Side-chain recognition between a minibinder and an SCP2 domain

The target is a bacterial SCP2 domain-containing protein.

Target sequence: MATFNDLKSGLETAFVPEGAEGVEATIQINIEDLTNFYVDINDGNLTVEEGEHADPGLTLTFDSQETMEKVFSGDQQAAMGAFMQGKVKFSGDMGLGQKLGSVFKAPE

Starting minibinder sequence: SLEELMEYVIENAEKDPEEFVRFSREVAERLLRARGIEPTEERVREAHENFLSFVGFYVGQRQQ

In silico complex, binder last:
């Protein structure tokens, strides 16, 4: 059973500071029936806080933790399938989507 | 197929912006129809923006 602290630790481990130089982004991540949290990236610095941000640039909503794991896994077919099925919903800026995809290293 | 169109759009996001714009909106319409949703102008616009955000994420992951 994942907790917010488990998810936060996973993101901190996966974060690539070199890919985040000059990046300013606030991304809201909602996981239905589990937790809502937001990620703030500011020039190579990562902050992860539980709750809802007032004005995120990008919002991702996952139907489950399993879907989030698939989308961040680096398995692009799985991510596309989840999007096509509506298991993940993206809302916001394309540029922030790209930054989100580039600043977290896919697991081995 | 819709999967093939989505892959084509993603592969061409940086190479041919005019084709990207044309086909990304078609993907949005097809996604709505596949879900049984009437593709009104407002719904297509929203679905288009959501797809573009996903395309960004997909491209960003590939750049690692």
């Amino acid at each position: 059973m994942a907790t917010f602290n488990d998810l936060k630790s996973g993101l901190e481990t996966a974060f690539v500071p070199e890919g985040a130089e000059g990046v300013e982004a606030t991304i809201q991540i909602n996981i239905e029936d589990l937790t809502n949290f937001y990620v703030d990236i500011n020039d190579g610095n990562l902050t992860v806080e539980e709750g809802e941000h007032a004005d995120p640039g990008l919002t991702l909503t996952f139907d489950s933790q399993e879907t989030m794991e698939k989308v961040f896994s680096g398995d692009q077919q799985a991510a596309m399938g989840a999007f096509m099925q509506g298991k993940v919903k993206f809302s916001g800026d394309m540029g922030l989507g790209q930054k989100l995809g580039s600043v977290f290293k896919a697991p081995e | 197929s819709l999967e093939e169109l989505m892959e084509y759009v993603i592969e061409n996001a940086e190479k041919d912006p005019e084709e990207f714009v044309r086909f990304s909106r078609e993907v949005a319409e097809r996604l709505l129809r596949a879900r049984g949703i009437e593709p009104t102008e407002e719904r297509v616009r929203e679905a288009h923006e959501n797809f573009l955000s996903f395309v960004g994420f997909y491209v960003g992951q590939r750049q690692q």

Every structure described here, and every gain, loss or lack of change in binding, is computed rather than measured.

The first design changes Glu14 to Gln in the binder's first helix, and predicted binding stays about the same. Neither side chain makes lasting contact with the target, which may be why removing the charge matters little. The starting design is retained.

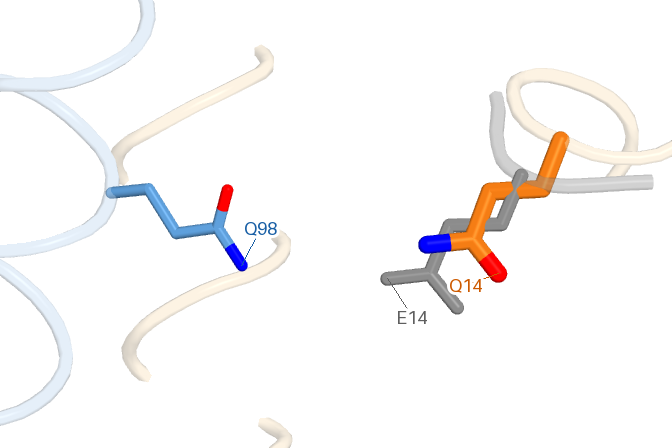
Glu14 to Gln is shown with target Gln98, with the old side chain in gray, the new one in orange and the target in blue. Throughout, dashed lines are the polar contacts of just the one model drawn; the description keeps to bonds found in a majority of the models.

Leu52 to Tyr and Gln63 to Tyr, made together in the third helix, are also predicted to be neutral. Tyr52 rests against target Met94 as the leucine does, while Tyr63 gives up a hydrogen bond to target Gln98. That bond appears dispensable, although the mutations could offset each other. Neither is kept.

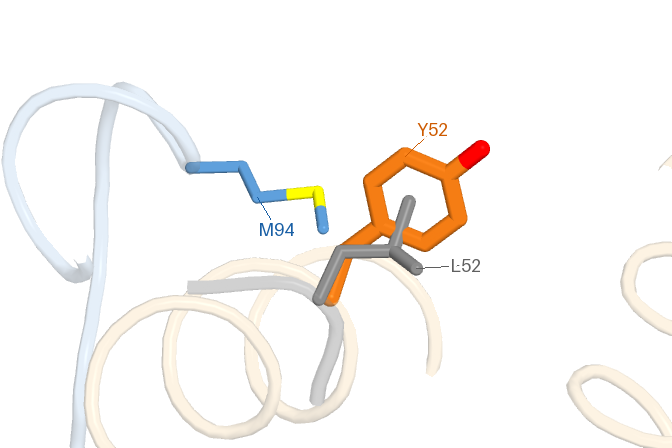
Leu52 to Tyr is shown with target Met94.

Changing Phe54 to Gly in the third helix is predicted to impair binding severely. The phenyl ring lies against target Ala79, Met80, Phe83 and Phe90, and without it the binder cannot be placed reliably. Glycine probably leaves this nonpolar patch uncovered and may also loosen the helix.

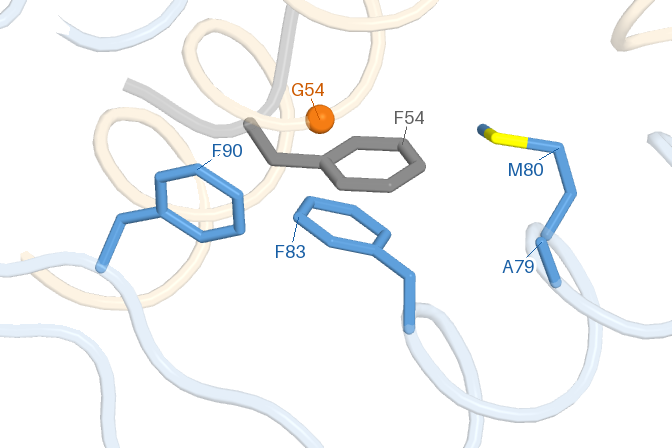
Phe54 to Gly is shown with target Ala79, Met80, Phe83 and Phe90.

The next design pairs Glu7 to Phe in the first helix with Leu31 to Arg in the second, and is predicted to impair binding greatly. Originally, Glu7 hydrogen-bonds to target Gln77 and touches Met80, while Leu31 grazes target Phe83 and Met84. The variant has no dependable bound structure. Losing the polar bond or bringing a charge near nonpolar side chains could each be responsible.

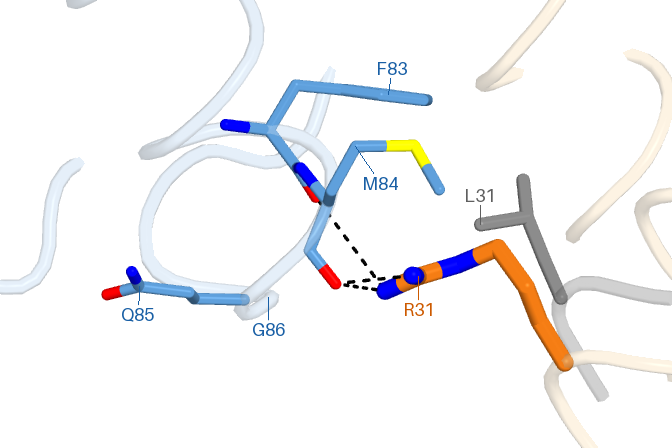
Leu31 to Arg is shown with target Phe83, Met84, Gln85 and Gly86.

With Tyr58 to Glu in the binder's third helix, predicted binding is again badly impaired. The tyrosine lies against target Gln76 and Met80, and its backbone hydrogen-bonds to Gln76. A carboxylate may be unwelcome beside the methionine, but the new complex is too uncertain to confirm this.

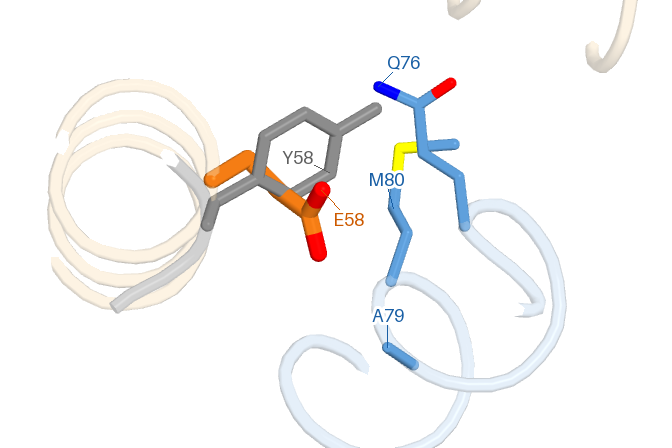
Binder Tyr58 to Glu is shown with target Gln76, Ala79 and Met80.

Asn50 to Leu, also in the third helix, is predicted to impair binding sharply. Asn50 sits against target Phe90, yet the more hydrophobic leucine yields no trustworthy binding geometry. Phe90 belongs to a strand, whose backbone may need a polar partner at this spot.

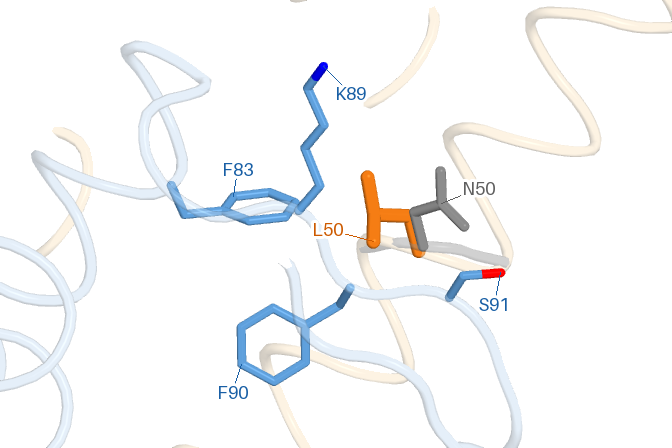
Asn50 to Leu, overlaid on the earlier design's pose, is shown with target Phe83, Lys89, Phe90 and Ser91.

Still on the starting sequence, Ser53 to Ile in the third helix is predicted to improve binding. Serine touches target Phe90 and hydrogen-bonds to the backbone of Gly92. Isoleucine trades that bond for a broader fit against target Leu58, Phe90, Ser91, Gly92 and Met94, and the added nonpolar burial probably outweighs the loss. Nearby, binder Asn50 gains a hydrogen bond to the Phe90 backbone, although binder Glu7 and Phe20 lose their contacts. This becomes the best design so far.

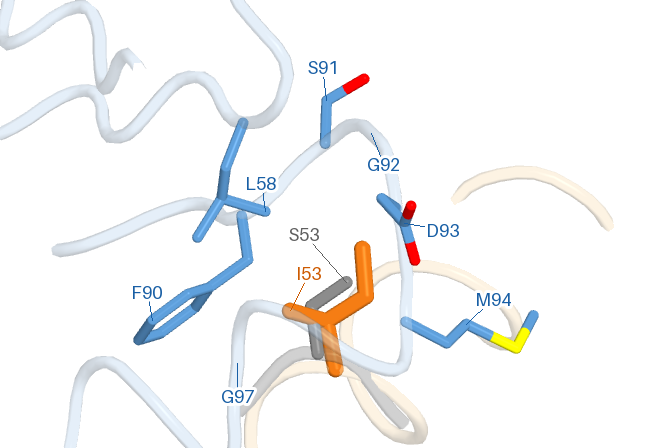
Ser53 to Ile is shown with target Leu58, Phe90, Ser91, Gly92 and Met94.

On this background, Gln61 to Met, late in the third helix, leaves predicted binding essentially unchanged. Glutamine hydrogen-bonds to the backbone of target Val71 and touches Gln76 and Gly101. Methionine loses the bond but also reaches target Gly74, Asp75 and Ala79, in what seems an even exchange. Gln61 stays.

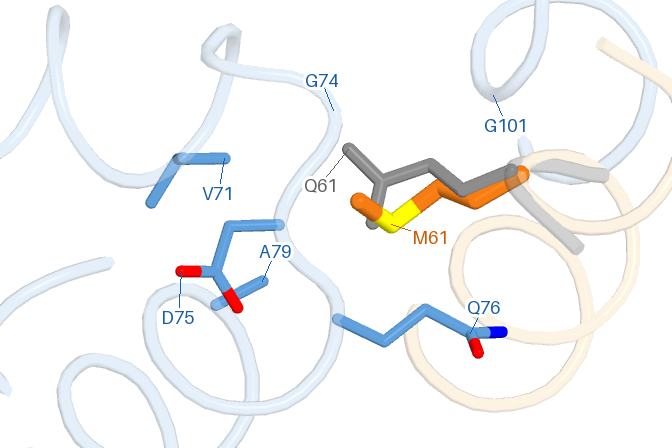
Gln61 to Met is shown with target Val71, Gly74, Asp75, Gln76, Ala79 and Gly101.

Asn50 to Ile is predicted to impair binding heavily relative to the best design so far. Here the asparagine meets target Phe83 and Lys89 and bonds to the Phe90 backbone, whereas the variant finds no convincing placement. Like leucine, isoleucine has no side-chain hydrogen-bonding group, which suggests a common cause.

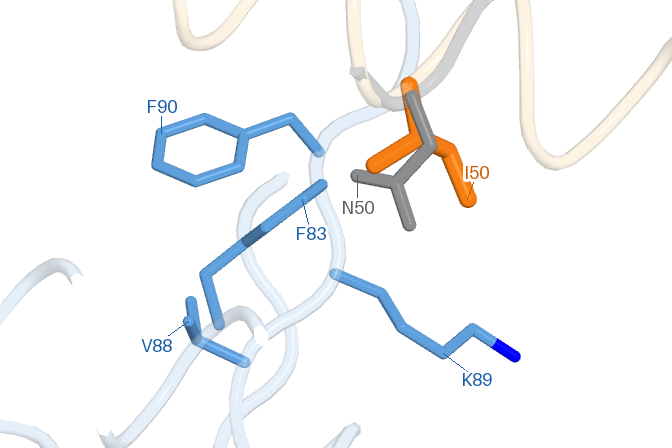
Asn50 to Ile, overlaid on the earlier design's pose, is shown with target Phe83, Val88, Lys89 and Phe90.

The mutation Phe54 to Leu is predicted to impair binding. Leucine still reaches target Phe83 and Phe90 but no longer Ala79 or Met80, and binder Phe57 loses contact with target Phe72. Hydrophobic character alone seems insufficient, since the smaller side chain covers only part of the patch.

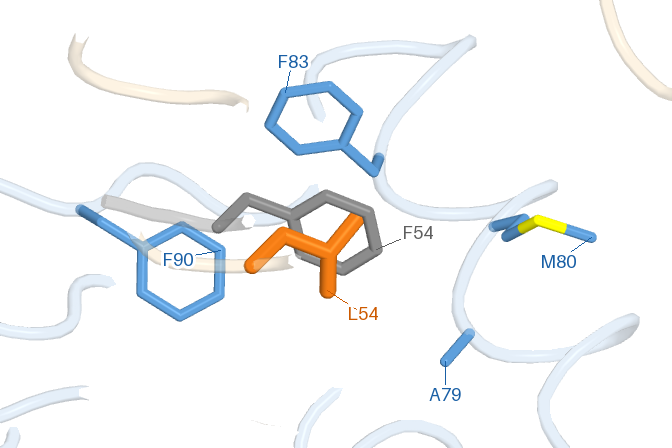
Phe54 to Leu is shown with target Ala79, Met80, Phe83 and Phe90.

Combining Tyr58 to Leu with Gln63 to Asn in the binder is predicted to improve binding. Both new residues make less contact: binder Leu58 only brushes target Gln76 and Ala79, and Asn63 skims target Gln98 without the former hydrogen bond. However, binder Glu7 regains its bond to target Gln77, and both Glu7 and Ile10 settle against target Met80. Removing the bulky ring may let the first helix approach, though this design cannot separate the two mutations. Both join Ile53 in the best design so far.

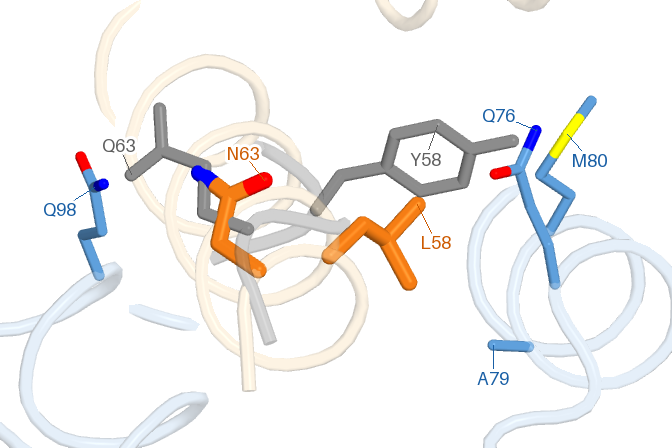
Binder Tyr58 to Leu and Gln63 to Asn are shown with target Gln76, Ala79, Met80 and Gln98.

Phe57 to Arg, in the third helix, is predicted to impair binding by a wide margin. The ring sits among target Val71, Phe72, Phe90, Leu100 and Gly101. Arginine hydrogen-bonds to the Val71 backbone but retains packing only with Leu100, and binder Gln61 loses its hold on Val71 and Gly101. This nonpolar pocket probably offers little compensation for burying a charge.

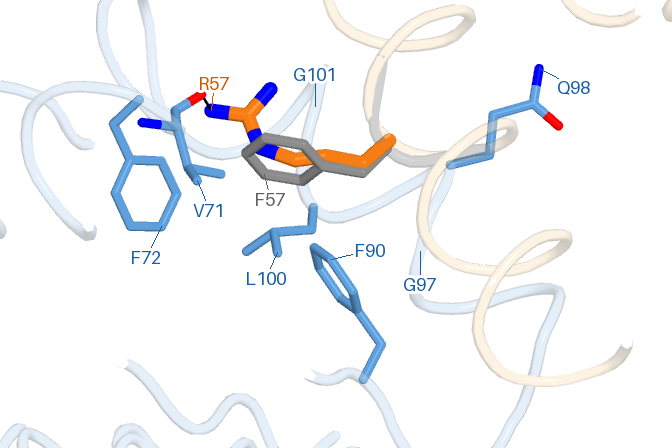
Phe57 to Arg is shown with target Val71, Phe72, Phe90, Leu100 and Gly101.

Changing Asn50 to Ser has no appreciable effect on predicted binding. Serine keeps the contact with target Phe83 and the hydrogen bond to the Phe90 backbone, while binder Glu49 gains a bond to the backbone of target Gly92. This supports the inference that position 50 needs a small polar group. The best design so far keeps Asn50.

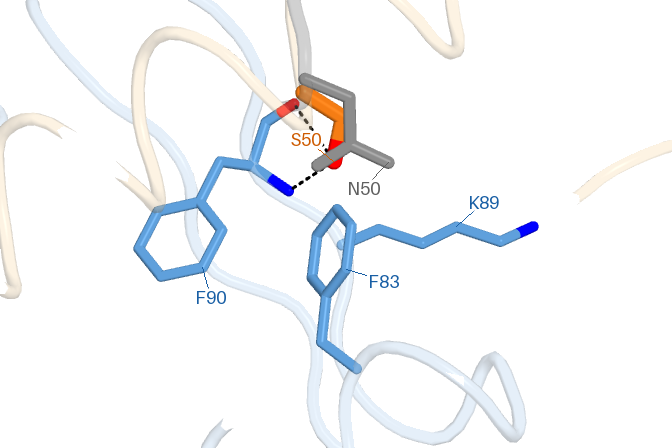
Asn50 to Ser is shown with target Phe83, Lys89 and Phe90.

Leu52 to Met is predicted to improve binding greatly. Both side chains lean on target Met94, so the contacts do not explain the gain. The flexible, unbranched methionine may simply fit that surface more closely. Met52 is carried into the best design so far.

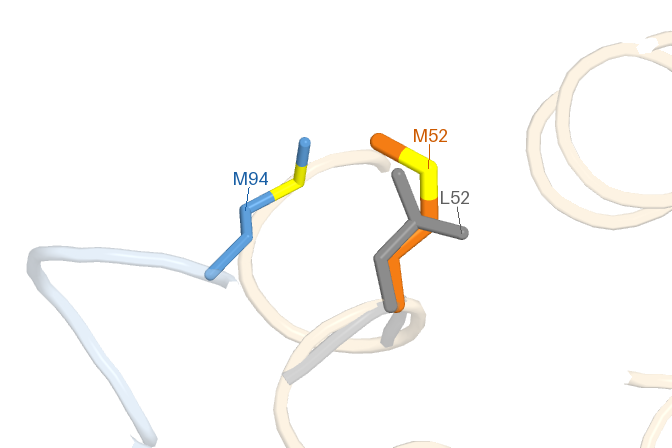
Leu52 to Met is shown with target Met94.

When Met6 to Ile in the first helix accompanies Asn50 to Ser, predicted binding is strongly impaired. Ile6 touches target Met80 and Met84 just as methionine does, and Ser50 preserves the bond to target Phe90, so the contacts offer no clear cause. The earlier neutrality of Ser50 casts suspicion on the branched Ile6, although serine was tested alone only before Met52 was present.

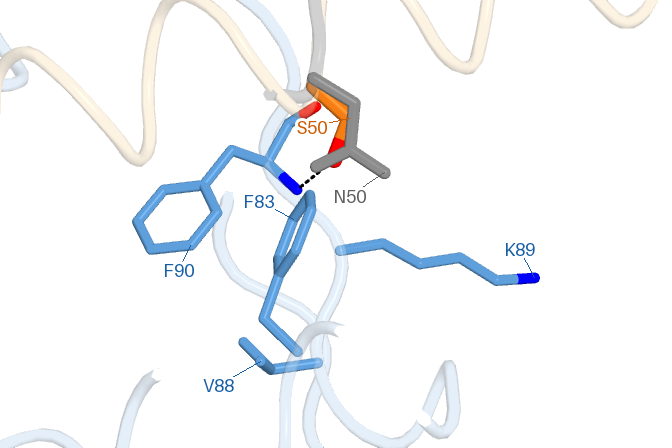
Asn50 to Ser is shown with target Phe83, Val88, Lys89 and Phe90.

Returning binder Leu58 to Tyr, with Asn63 left in place, is predicted to impair binding severely. Tyrosine recovers its contacts with target Gln76 and Met80, but binder Glu7 and Ile10 leave Met80, and the bond from Glu7 to target Gln77 disappears. This isolates the value of leucine in this background and suggests that the ring competes with the first helix for Met80.

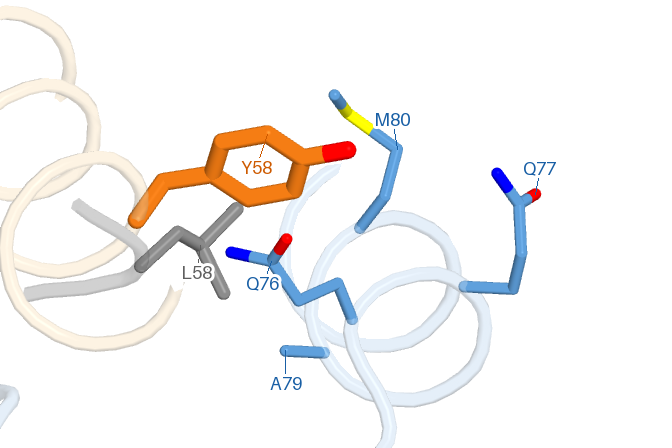
Binder Leu58 to Tyr is shown with target Gln76, Gln77, Ala79 and Met80.

For Phe54 to Val, the prediction is a large impairment of binding. Valine keeps target Phe83 and Phe90 but misses Ala79 and Met80, and binder Glu7, Ile10 and Arg35 also lose contacts. As with glycine and leucine, the likely problem is too little side chain to span the patch.

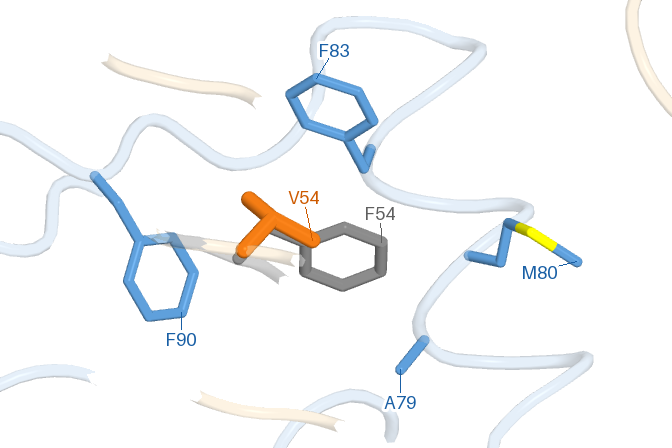
Phe54 to Val is shown with target Ala79, Met80, Phe83 and Phe90.

The best design overall carries Leu52 to Met, Ser53 to Ile, Tyr58 to Leu and Gln63 to Asn. Together these mutations are predicted to improve binding greatly over the start, and the interface is modelled with confidence.

Final sequence: SLEELMEYVIENAEKDPEEFVRFSREVAERLLRARGIEPTEERVREAHENFMIFVGFLVGQRNQ

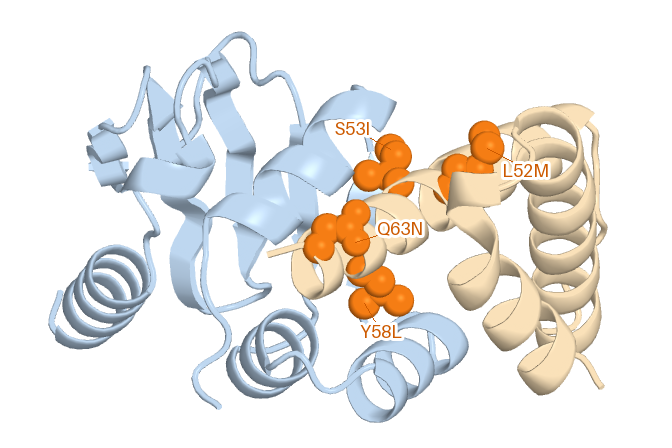
The final complex is shown with the target in pale blue, the binder in pale orange and the side chains that differ from the start as orange spheres.

Against this target, the predictions favor a binder whose third helix carries the interface with well-fitted nonpolar side chains. Phenylalanine suits position 54, spanning target Ala79, Met80, Phe83 and Phe90, and position 57, among target Val71, Phe72 and Leu100. Isoleucine at 53 and methionine at 52 are preferred around target Met94. Position 50 calls for a small polar residue, asparagine or serine, that can bond to the backbone of target Phe90. Leucine is favored at binder position 58, apparently leaving room for Glu7 and Ile10 to reach target Met80, and binder Met6 is best retained on less direct evidence. Binder positions 14, 61 and 63 appear more tolerant.

The predictions disfavor shrinking the side chain at binder position 54, placing leucine or isoleucine at 50, and introducing arginine at 57 or glutamate at 58. They also disfavor tyrosine at 58, whose own contacts seem to come at the expense of the first helix.